The binder covered a mixed surface on a TorD/DmsD family chaperone from Providencia: an exposed strand edge next to a patch of aromatic side chains, with charged residues around the rim. Every structure and binding effect described here was computed, and none was measured.

Target sequence: MRNDQSIITDTQLQLEPSETVVTLKLLYQLFFFEPNAILLKEVCSSGILLYWQEKLGNDCSVLENYLFDENVLDKLQADHLSLFVGIGMPLAPPWGSVYLDEENLLFRSSTYQWIAFLEEHKFRYILDEKQPQDHIGLMLSVLATLWQKIMDPNLKGEDKEYYKHATRIVLYEHLLTWEERFCQLVYQNTKTPVYRLAGEITHIVVNMLARELQVQRTMTKLFF

Starting design, an 86-residue minibinder: SNMRVELEVSERRLPDGRVYVAIHISLRINGNHVIIVKRLIVKRFESVEVRVDGDDRIITIRVDDGRRIVDIRYRVHSSGDVEVLN

Modelled complex:
Amino acid sequence: MRNDQSIITDTQLQLEPSETVVTLKLLYQLFFFEPNAILLKEVCSSGILLYWQEKLGNDCSVLENYLFDENVLDKLQADHLSLFVGIGMPLAPPWGSVYLDEENLLFRSSTYQWIAFLEEHKFRYILDEKQPQDHIGLMLSVLATLWQKIMDPNLKGEDKEYYKHATRIVLYEHLLTWEERFCQLVYQNTKTPVYRLAGEITHIVVNMLARELQVQRTMTKLFF
Amino acid sequence: SNMRVELEVSERRLPDGRVYVAIHISLRINGNHVIIVKRLIVKRFESVEVRVDGDDRIITIRVDDGRRIVDIRYRVHSSGDVEVLN
Repeated sequence: MRNDQSIITDTQLQLEPSETVVTLKLLYQLFFFEPNAILLKEVCSSGILLYWQEKLGNDCSVLENYLFDENVLDKLQADHLSLFVGIGMPLAPPWGSVYLDEENLLFRSSTYQWIAFLEEHKFRYILDEKQPQDHIGLMLSVLATLWQKIMDPNLKGEDKEYYKHATRIVLYEHLLTWEERFCQLVYQNTKTPVYRLAGEITHIVVNMLARELQVQRTMTKLFF
Repeated sequence: SNMRVELEVSERRLPDGRVYVAIHISLRINGNHVIIVKRLIVKRFESVEVRVDGDDRIITIRVDDGRRIVDIRYRVHSSGDVEVLN
């Protein structure tokens, strides 16, 4: 059995609060939307992916050269399609119920538990028809929103603890259950260094948040 | 009450001259986090406007669909409920 520590080995990395929120928002964009020229420009101008390459001890020149390739957008769009959209089953299905349901179907009990969490915490999504709300990108967007509130210096006391508690629920009940397997599939099946890095960063950041909030990952039976 | 609106619009010109537009609107109203994601293929993206209507917000996405200017509108109620307008 191959050692899967290549994604996990940098769990001791730390981020500034603003870097964490920006990273989560970028991952949301990379997973949830088809890549486009505006996203590529933001990736390049923000430097956040090159920042992560450096923190992981990797050669930044490979990613840099890749991002300026004239065909980069087409390659990212093809990779996004095969990984997360597909005709039939994507290579790294981005919905929690695919991993947690015995039949690998959408809109199962875990999906409705997540929707209940969203409703309780006043998250209202207006999405195109048939998009399940337990998409990894949407969960990362929720984490970005919650973390931004936790790090707001003007938020104190019970209000701050409310958001910490909500974040613990997202991590413990809804995301840590399947996120590692999702990130492994992204890492294993991606054809681009961008999505390889996105998978690595997602796992590292989610575990960092769990560590910060003292949330333990529990073993969950997966069906995908 | 204070309303914070975050708007992200991305556009991509397709080979046939049309525009793929992805619109992400995030607003907070009375403790609700309302997120609207709309994806369109149109001749031209014109604008997104947010108008105050009492305690509610009217969001208007204006596009040129190749035949006429079309408004896609939402009413975001102060409760956080969202109504699609025609």

The binder's third strand lay along the target's edge, with binder H33, I35 and V37 making backbone hydrogen bonds to target K122, R124 and I126. Each step below was made on the current lead, the best design up to that point, and compared with it.

## Step 1: Positions 33 and 36

With H33Y/I36T, predicted affinity fell. Binder H33 had hydrogen-bonded through its backbone to target K122 and R124 and rested against F123, while binder I36 leaned on target I126. Tyrosine added bulk and threonine removed hydrophobic surface, but the variant could not be placed reliably on the target, so the cause stayed open.

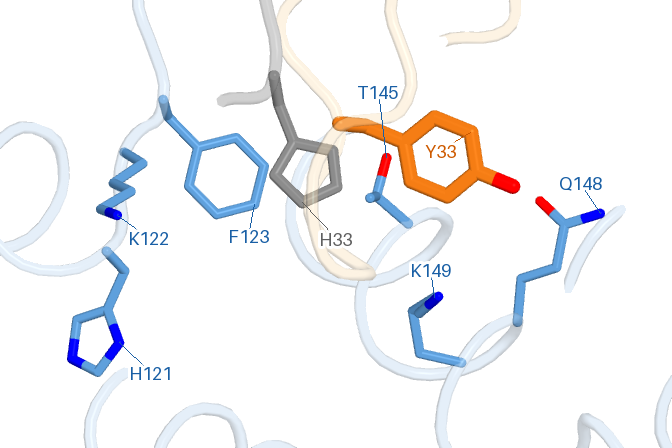
H33Y laid onto the earlier pose near target K122, F123 and T145, with the old side chain gray, the new one orange and target residues blue. Here and below, any dashes link polar atoms that lie close in one sampled model; the discussion ignores those that don't recur across predictions.

## Step 2: Positions 33 and 37

H33P/V37I lowered predicted affinity, again leaving no dependable model of the complex. Binder V37 had nestled against target F32, F33 and L127, and isoleucine was a conservative replacement. Proline was the likelier problem, since it lacks the backbone NH used in strand pairing. The starting design remained the current lead.

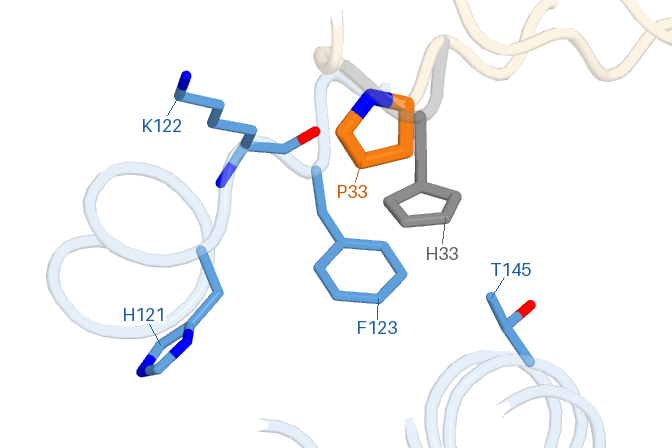
H33P overlaid on the earlier pose beside target H121, K122 and F123.

## Step 3: Positions 8 and 24

Predicted affinity also dropped with E8D/H24P. Binder E8 had only grazed target Q29, but H24, on the second strand, had both hydrogen-bonded and packed against target Y28. Proline could not offer that side-chain bond and may have distorted the strand, though the binding geometry was too uncertain to tell.

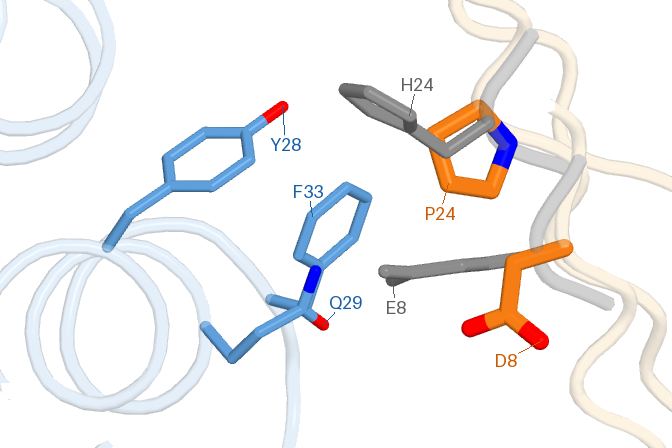
E8D/H24P set onto the earlier pose, with target Y28, Q29 and F33.

## Step 4: Positions 24 and 37

H24E/V37G raised predicted affinity and became the current lead. Locally, both swaps gave something up: binder E24 only brushed target Y28, and G37 kept its backbone bond to target I126 but lost valine's hydrophobic packing. However, the binder shifted, bringing its Y20 into a hydrogen bond with target N36 and its K38 into a salt bridge with target D128. Those new contacts may have outweighed the losses.

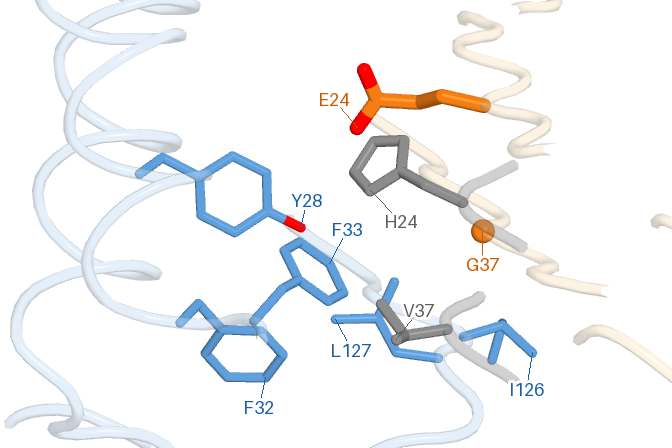
H24E/V37G with target Y28, F32, F33, I126 and L127.

## Step 5: Positions 32 and 33

N32Q/H33Y brought a large fall in predicted affinity, and no credible bound arrangement emerged. Binder N32 had rested on target K122, and H33 now reached target T145 as well as F123. Tyrosine at 33 had appeared in another losing pair, hinting at a poor fit, but it was never tested alone.

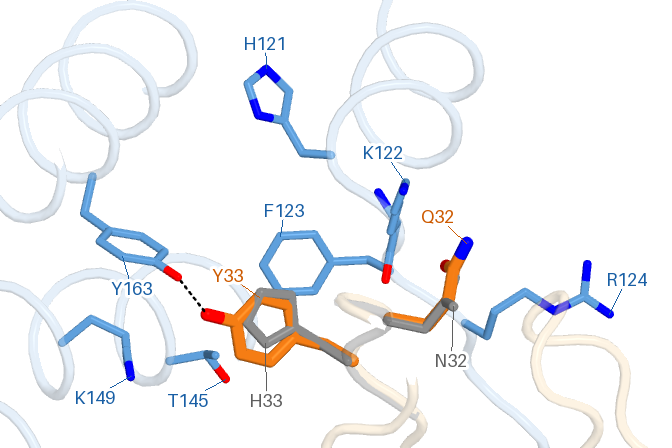
N32Q/H33Y near target K122, F123, T145 and Y163.

## Step 6: Positions 37 and 39

After G37I/R39M, predicted affinity rose sharply, and both swaps were carried forward. Binder I37 restored the packing on target F32, F33 and L127 that glycine lacked. M39 gave up arginine's hydrogen bond to target Q29, but lay against both phenylalanines and made a backbone hydrogen bond to target D128. Covering this oily patch with nonpolar side chains plausibly drove the gain.

The binder also moved again. Its S10 left target I38 and replaced Y20 as the partner of target N36, while its R12 formed a salt bridge with target E34.

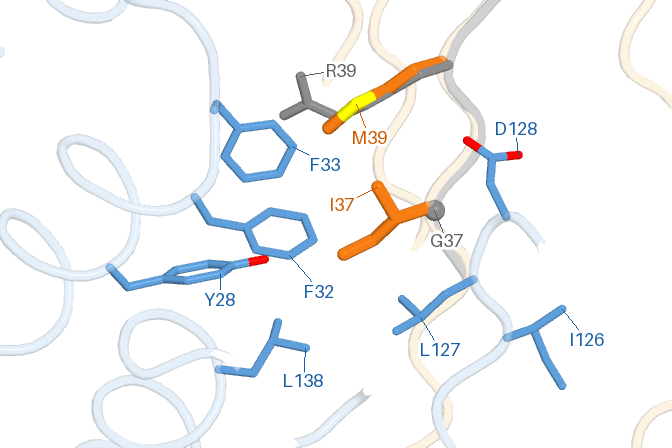
G37I/R39M, with the old binder laid onto the new pose, beside target F32, F33, L127 and D128.

## Step 7: Positions 37 and 81

I37T/D81R sent predicted affinity down. Binder T37 still touched target F32 and L127 but lost F33, and it brought a hydroxyl into a hydrophobic site. On the sixth strand, binder D81 had formed a salt bridge with target R124, whereas arginine, sharing that residue's charge, found no lasting partner. Either loss could have accounted for the fall.

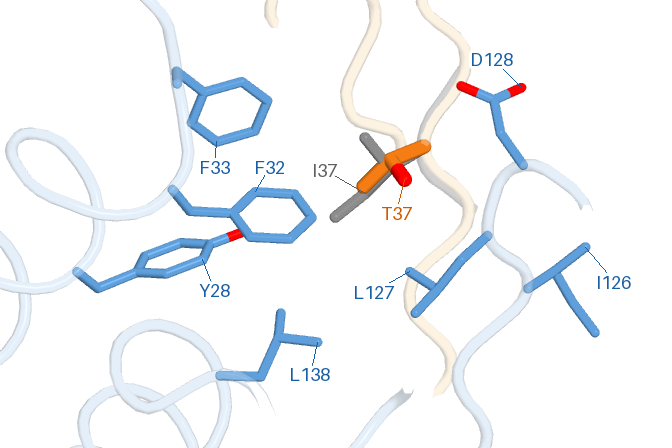
I37T among target F32, F33, I126 and L127.

## Step 8: Positions 28 and 33

Predicted affinity rose with R28E/H33F, making this the current lead. Binder R28 had made no stable contact, but glutamate formed a salt bridge with target K149. Binder F33 preserved the strand pairing and extended histidine's packing on target F123 to T145, K149 and Y163. Binder M39 lost its backbone bond to target D128.

Both swaps looked useful, and their effects were not separated. Given the tyrosine variants, the site may have suited a ring without a hydroxyl at its tip.

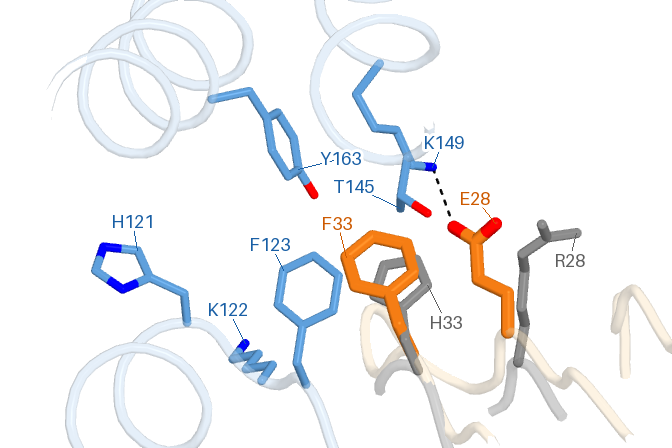
R28E/H33F with target F123, T145, K149 and Y163.

## Step 9: Positions 20, 22, 35 and 81

Y20K/A22L/I35E/D81W reduced predicted affinity, despite some new contacts. Binder K20 formed a salt bridge with target E34, L22 packed on target F33, and N32 gained a hydrogen bond to target R124. E35 kept isoleucine's backbone bonds but placed a charge against target Y125. Meanwhile, binder W81 could not replace the salt bridge to R124, and M39 came away from both target phenylalanines. The losses apparently counted for more.

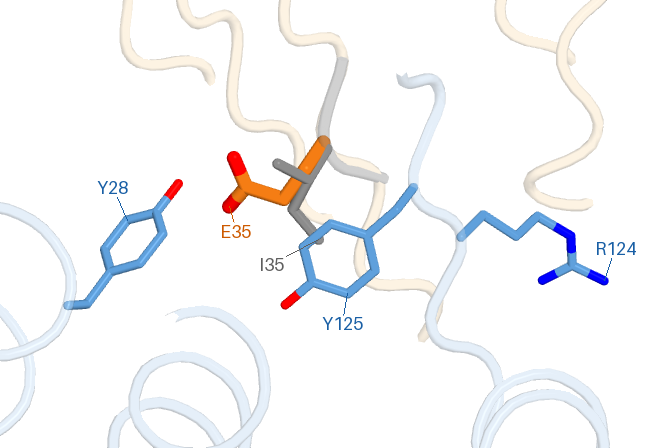
I35E beside target Y28, R124 and Y125.

## Step 10: Positions 7, 22, 32 and 35

L7V/A22Q/N32H/I35V lifted predicted affinity, and all four swaps were kept. The clearest change was at binder position 22, where alanine had hardly reached target F33. Glutamine packed on target F33 and E34 and hydrogen-bonded to the E34 backbone, and binder Y20 also settled against E34.

Binder V7 stayed out of the interface, H32 rested on target K122 as asparagine had, and V35 retained its strand pairing and contact with target Y125. Q22 was thus a plausible, though unproven, source of the gain.

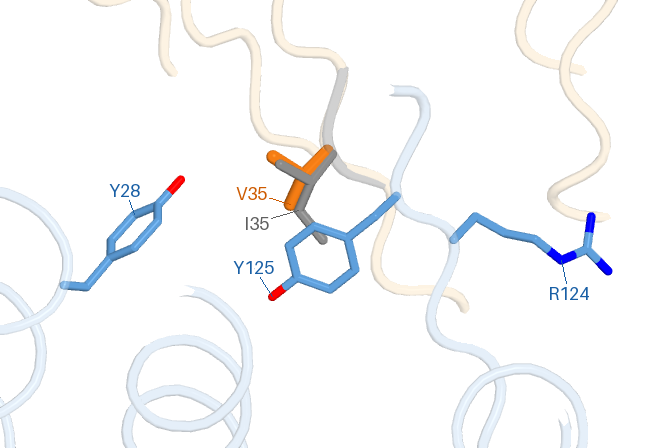
I35V next to target Y28, R124 and Y125.

## Step 11: Positions 28 and 38

With E28R/K38I, predicted affinity fell steeply. The swaps removed the charges that had paired binder E28 with target K149 and binder K38 with target D128. No trustworthy complex was obtained, so the broken salt bridges were only an inferred cause. Earlier leads had tolerated R28, which argued against blaming that reversal alone.

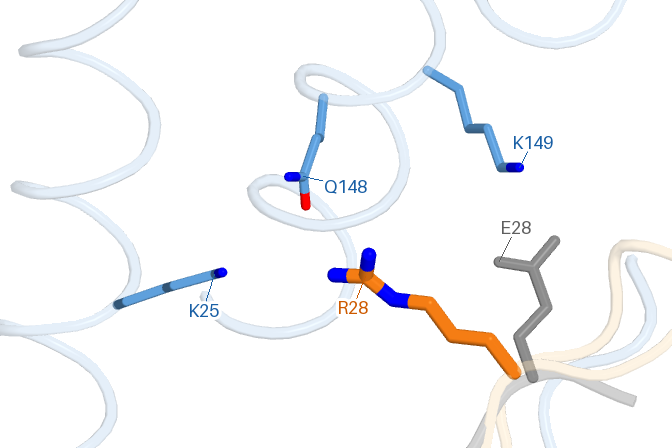
E28R superimposed on the earlier pose near target K25, Q148 and K149.

## Step 12: Positions 24 and 33

E24H/F33P cut predicted affinity substantially. In the current lead, binder E24 had come to hydrogen-bond with target Y28 and Q29, and histidine kept only the bond to Y28. Binder P33 lost the backbone bond to target K122, consistent with its missing NH, along with the packing on T145, K149 and Y163. Binder Q22 also stopped packing on target E34, and a regained bond from binder S10 to target N36 did not compensate.

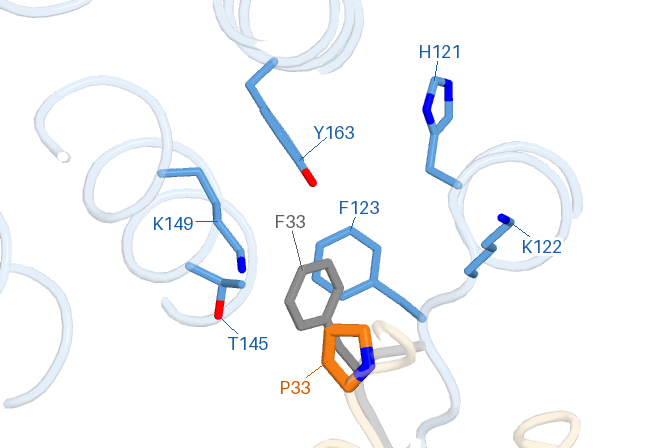
F33P with target K122, F123, T145, K149 and Y163.

## Step 13: Positions 9, 22, 33 and 37

A large drop in predicted affinity followed V9A/Q22R/F33M/I37V. Binder M33 still reached target F123 and T145, but not K149 or Y163. R22 stayed on target F33 while losing glutamine's hold on E34, and the bond from binder E24 to target Q29 disappeared. V37 kept isoleucine's partners, and A9 gave up only a faint touch on target I38, so positions 22 and 33 were the stronger suspects.

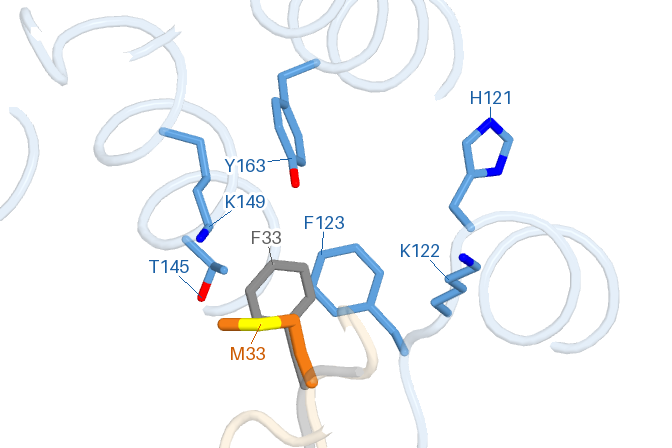
F33M near target F123, T145, K149 and Y163.

## Step 14: Positions 36 and 38

Predicted affinity was much lower with I36K/K38Y. Binder K36 still lay on target I126, but brought a charge to a nonpolar contact. Y38 rested against target D128 without lysine's salt bridge. Elsewhere, binder Q22 lost its packing on target E34, as did E24 on target F33. The swapped residues kept their neighbors, but probably with less suitable chemistry.

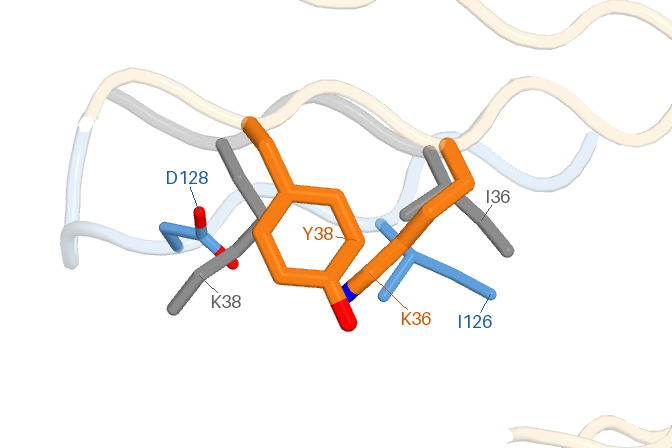
I36K/K38Y against target I126 and D128.

## Step 15: Positions 24 and 34

E24Y/V34L produced a fall in predicted affinity. Binder Y24 packed on target Y28 and F33 but lost glutamate's hydrogen bonds to Y28 and Q29. L34 leaned on target R124 and I126, where valine had only skimmed R124, and binder Y74 gained contact with I126. However, binder D81 lost its salt bridge to R124, and Y20 and Q22 stopped packing on target E34. The added bulk seemed a poor trade.

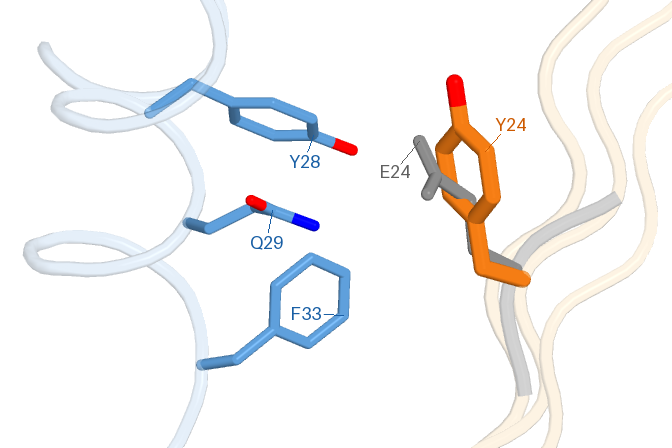
E24Y with target Y28, Q29 and F33.

## Step 16: Positions 10, 22, 31 and 34

S10L/Q22E/G31Y/V34Q pushed predicted affinity far down and left the binder's placement unresolved. Binder S10 had packed on target N36, while G31 and V34 had only light contact with target K122 and R124. Glutamate at 22 may have been repelled by target E34, and tyrosine may have strained the loop at 31, but neither idea could be checked.

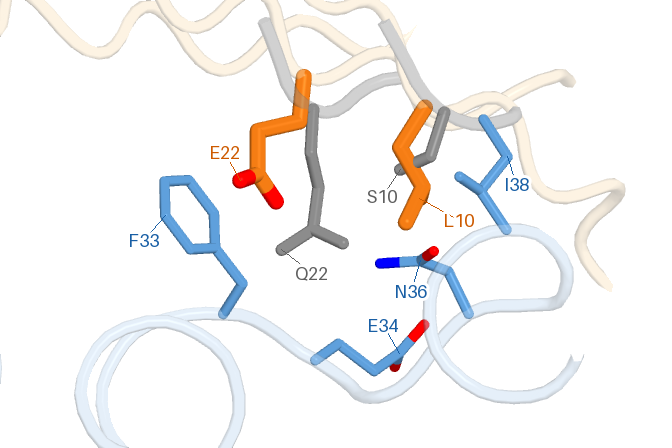
S10L/Q22E laid onto the earlier pose beside target F33, E34, N36 and I38.

## What the target wanted

The best design came from step 10. It differed from the start by L7V/A22Q/H24E/R28E/N32H/H33F/I35V/V37I/R39M, with much higher predicted affinity and a confidently modelled interface.

Final sequence: SNMRVEVEVSERRLPDGRVYVQIEISLEINGHFVVIIKMLIVKRFESVEVRVDGDDRIITIRVDDGRRIVDIRYRVHSSGDVEVLN

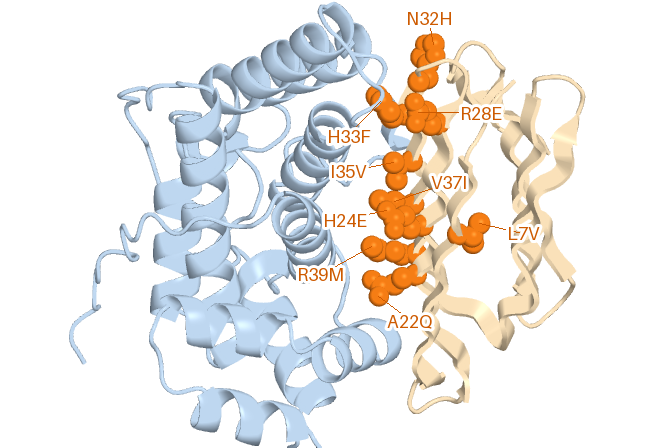
The final complex, with the target pale blue, the binder pale orange and side chains that differ from the start as orange spheres.

Because swaps always came in groups, preferences at single positions remained inferences. The predictions favored an unbroken strand pairing through binder positions 33, 35 and 37, lined with nonpolar side chains. That meant phenylalanine at 33 against target F123, T145, K149 and Y163, valine or isoleucine at 35 on target Y125, and isoleucine at 36 on target I126. Isoleucine at 37 and methionine at 39 covered the target's F32 and F33.

Around that core, they favored matched polar partners: binder Q22 for the backbone of target E34, and binder E24 for target Y28 and Q29. Salt bridges joined binder R12, E28, K38 and D81 to target E34, K149, D128 and R124, respectively.

The predictions argued against proline in the contacting strands, tyrosine or methionine in place of phenylalanine at 33, polar or charged side chains at binder positions 35 to 37, and trading a salt bridge for bulk.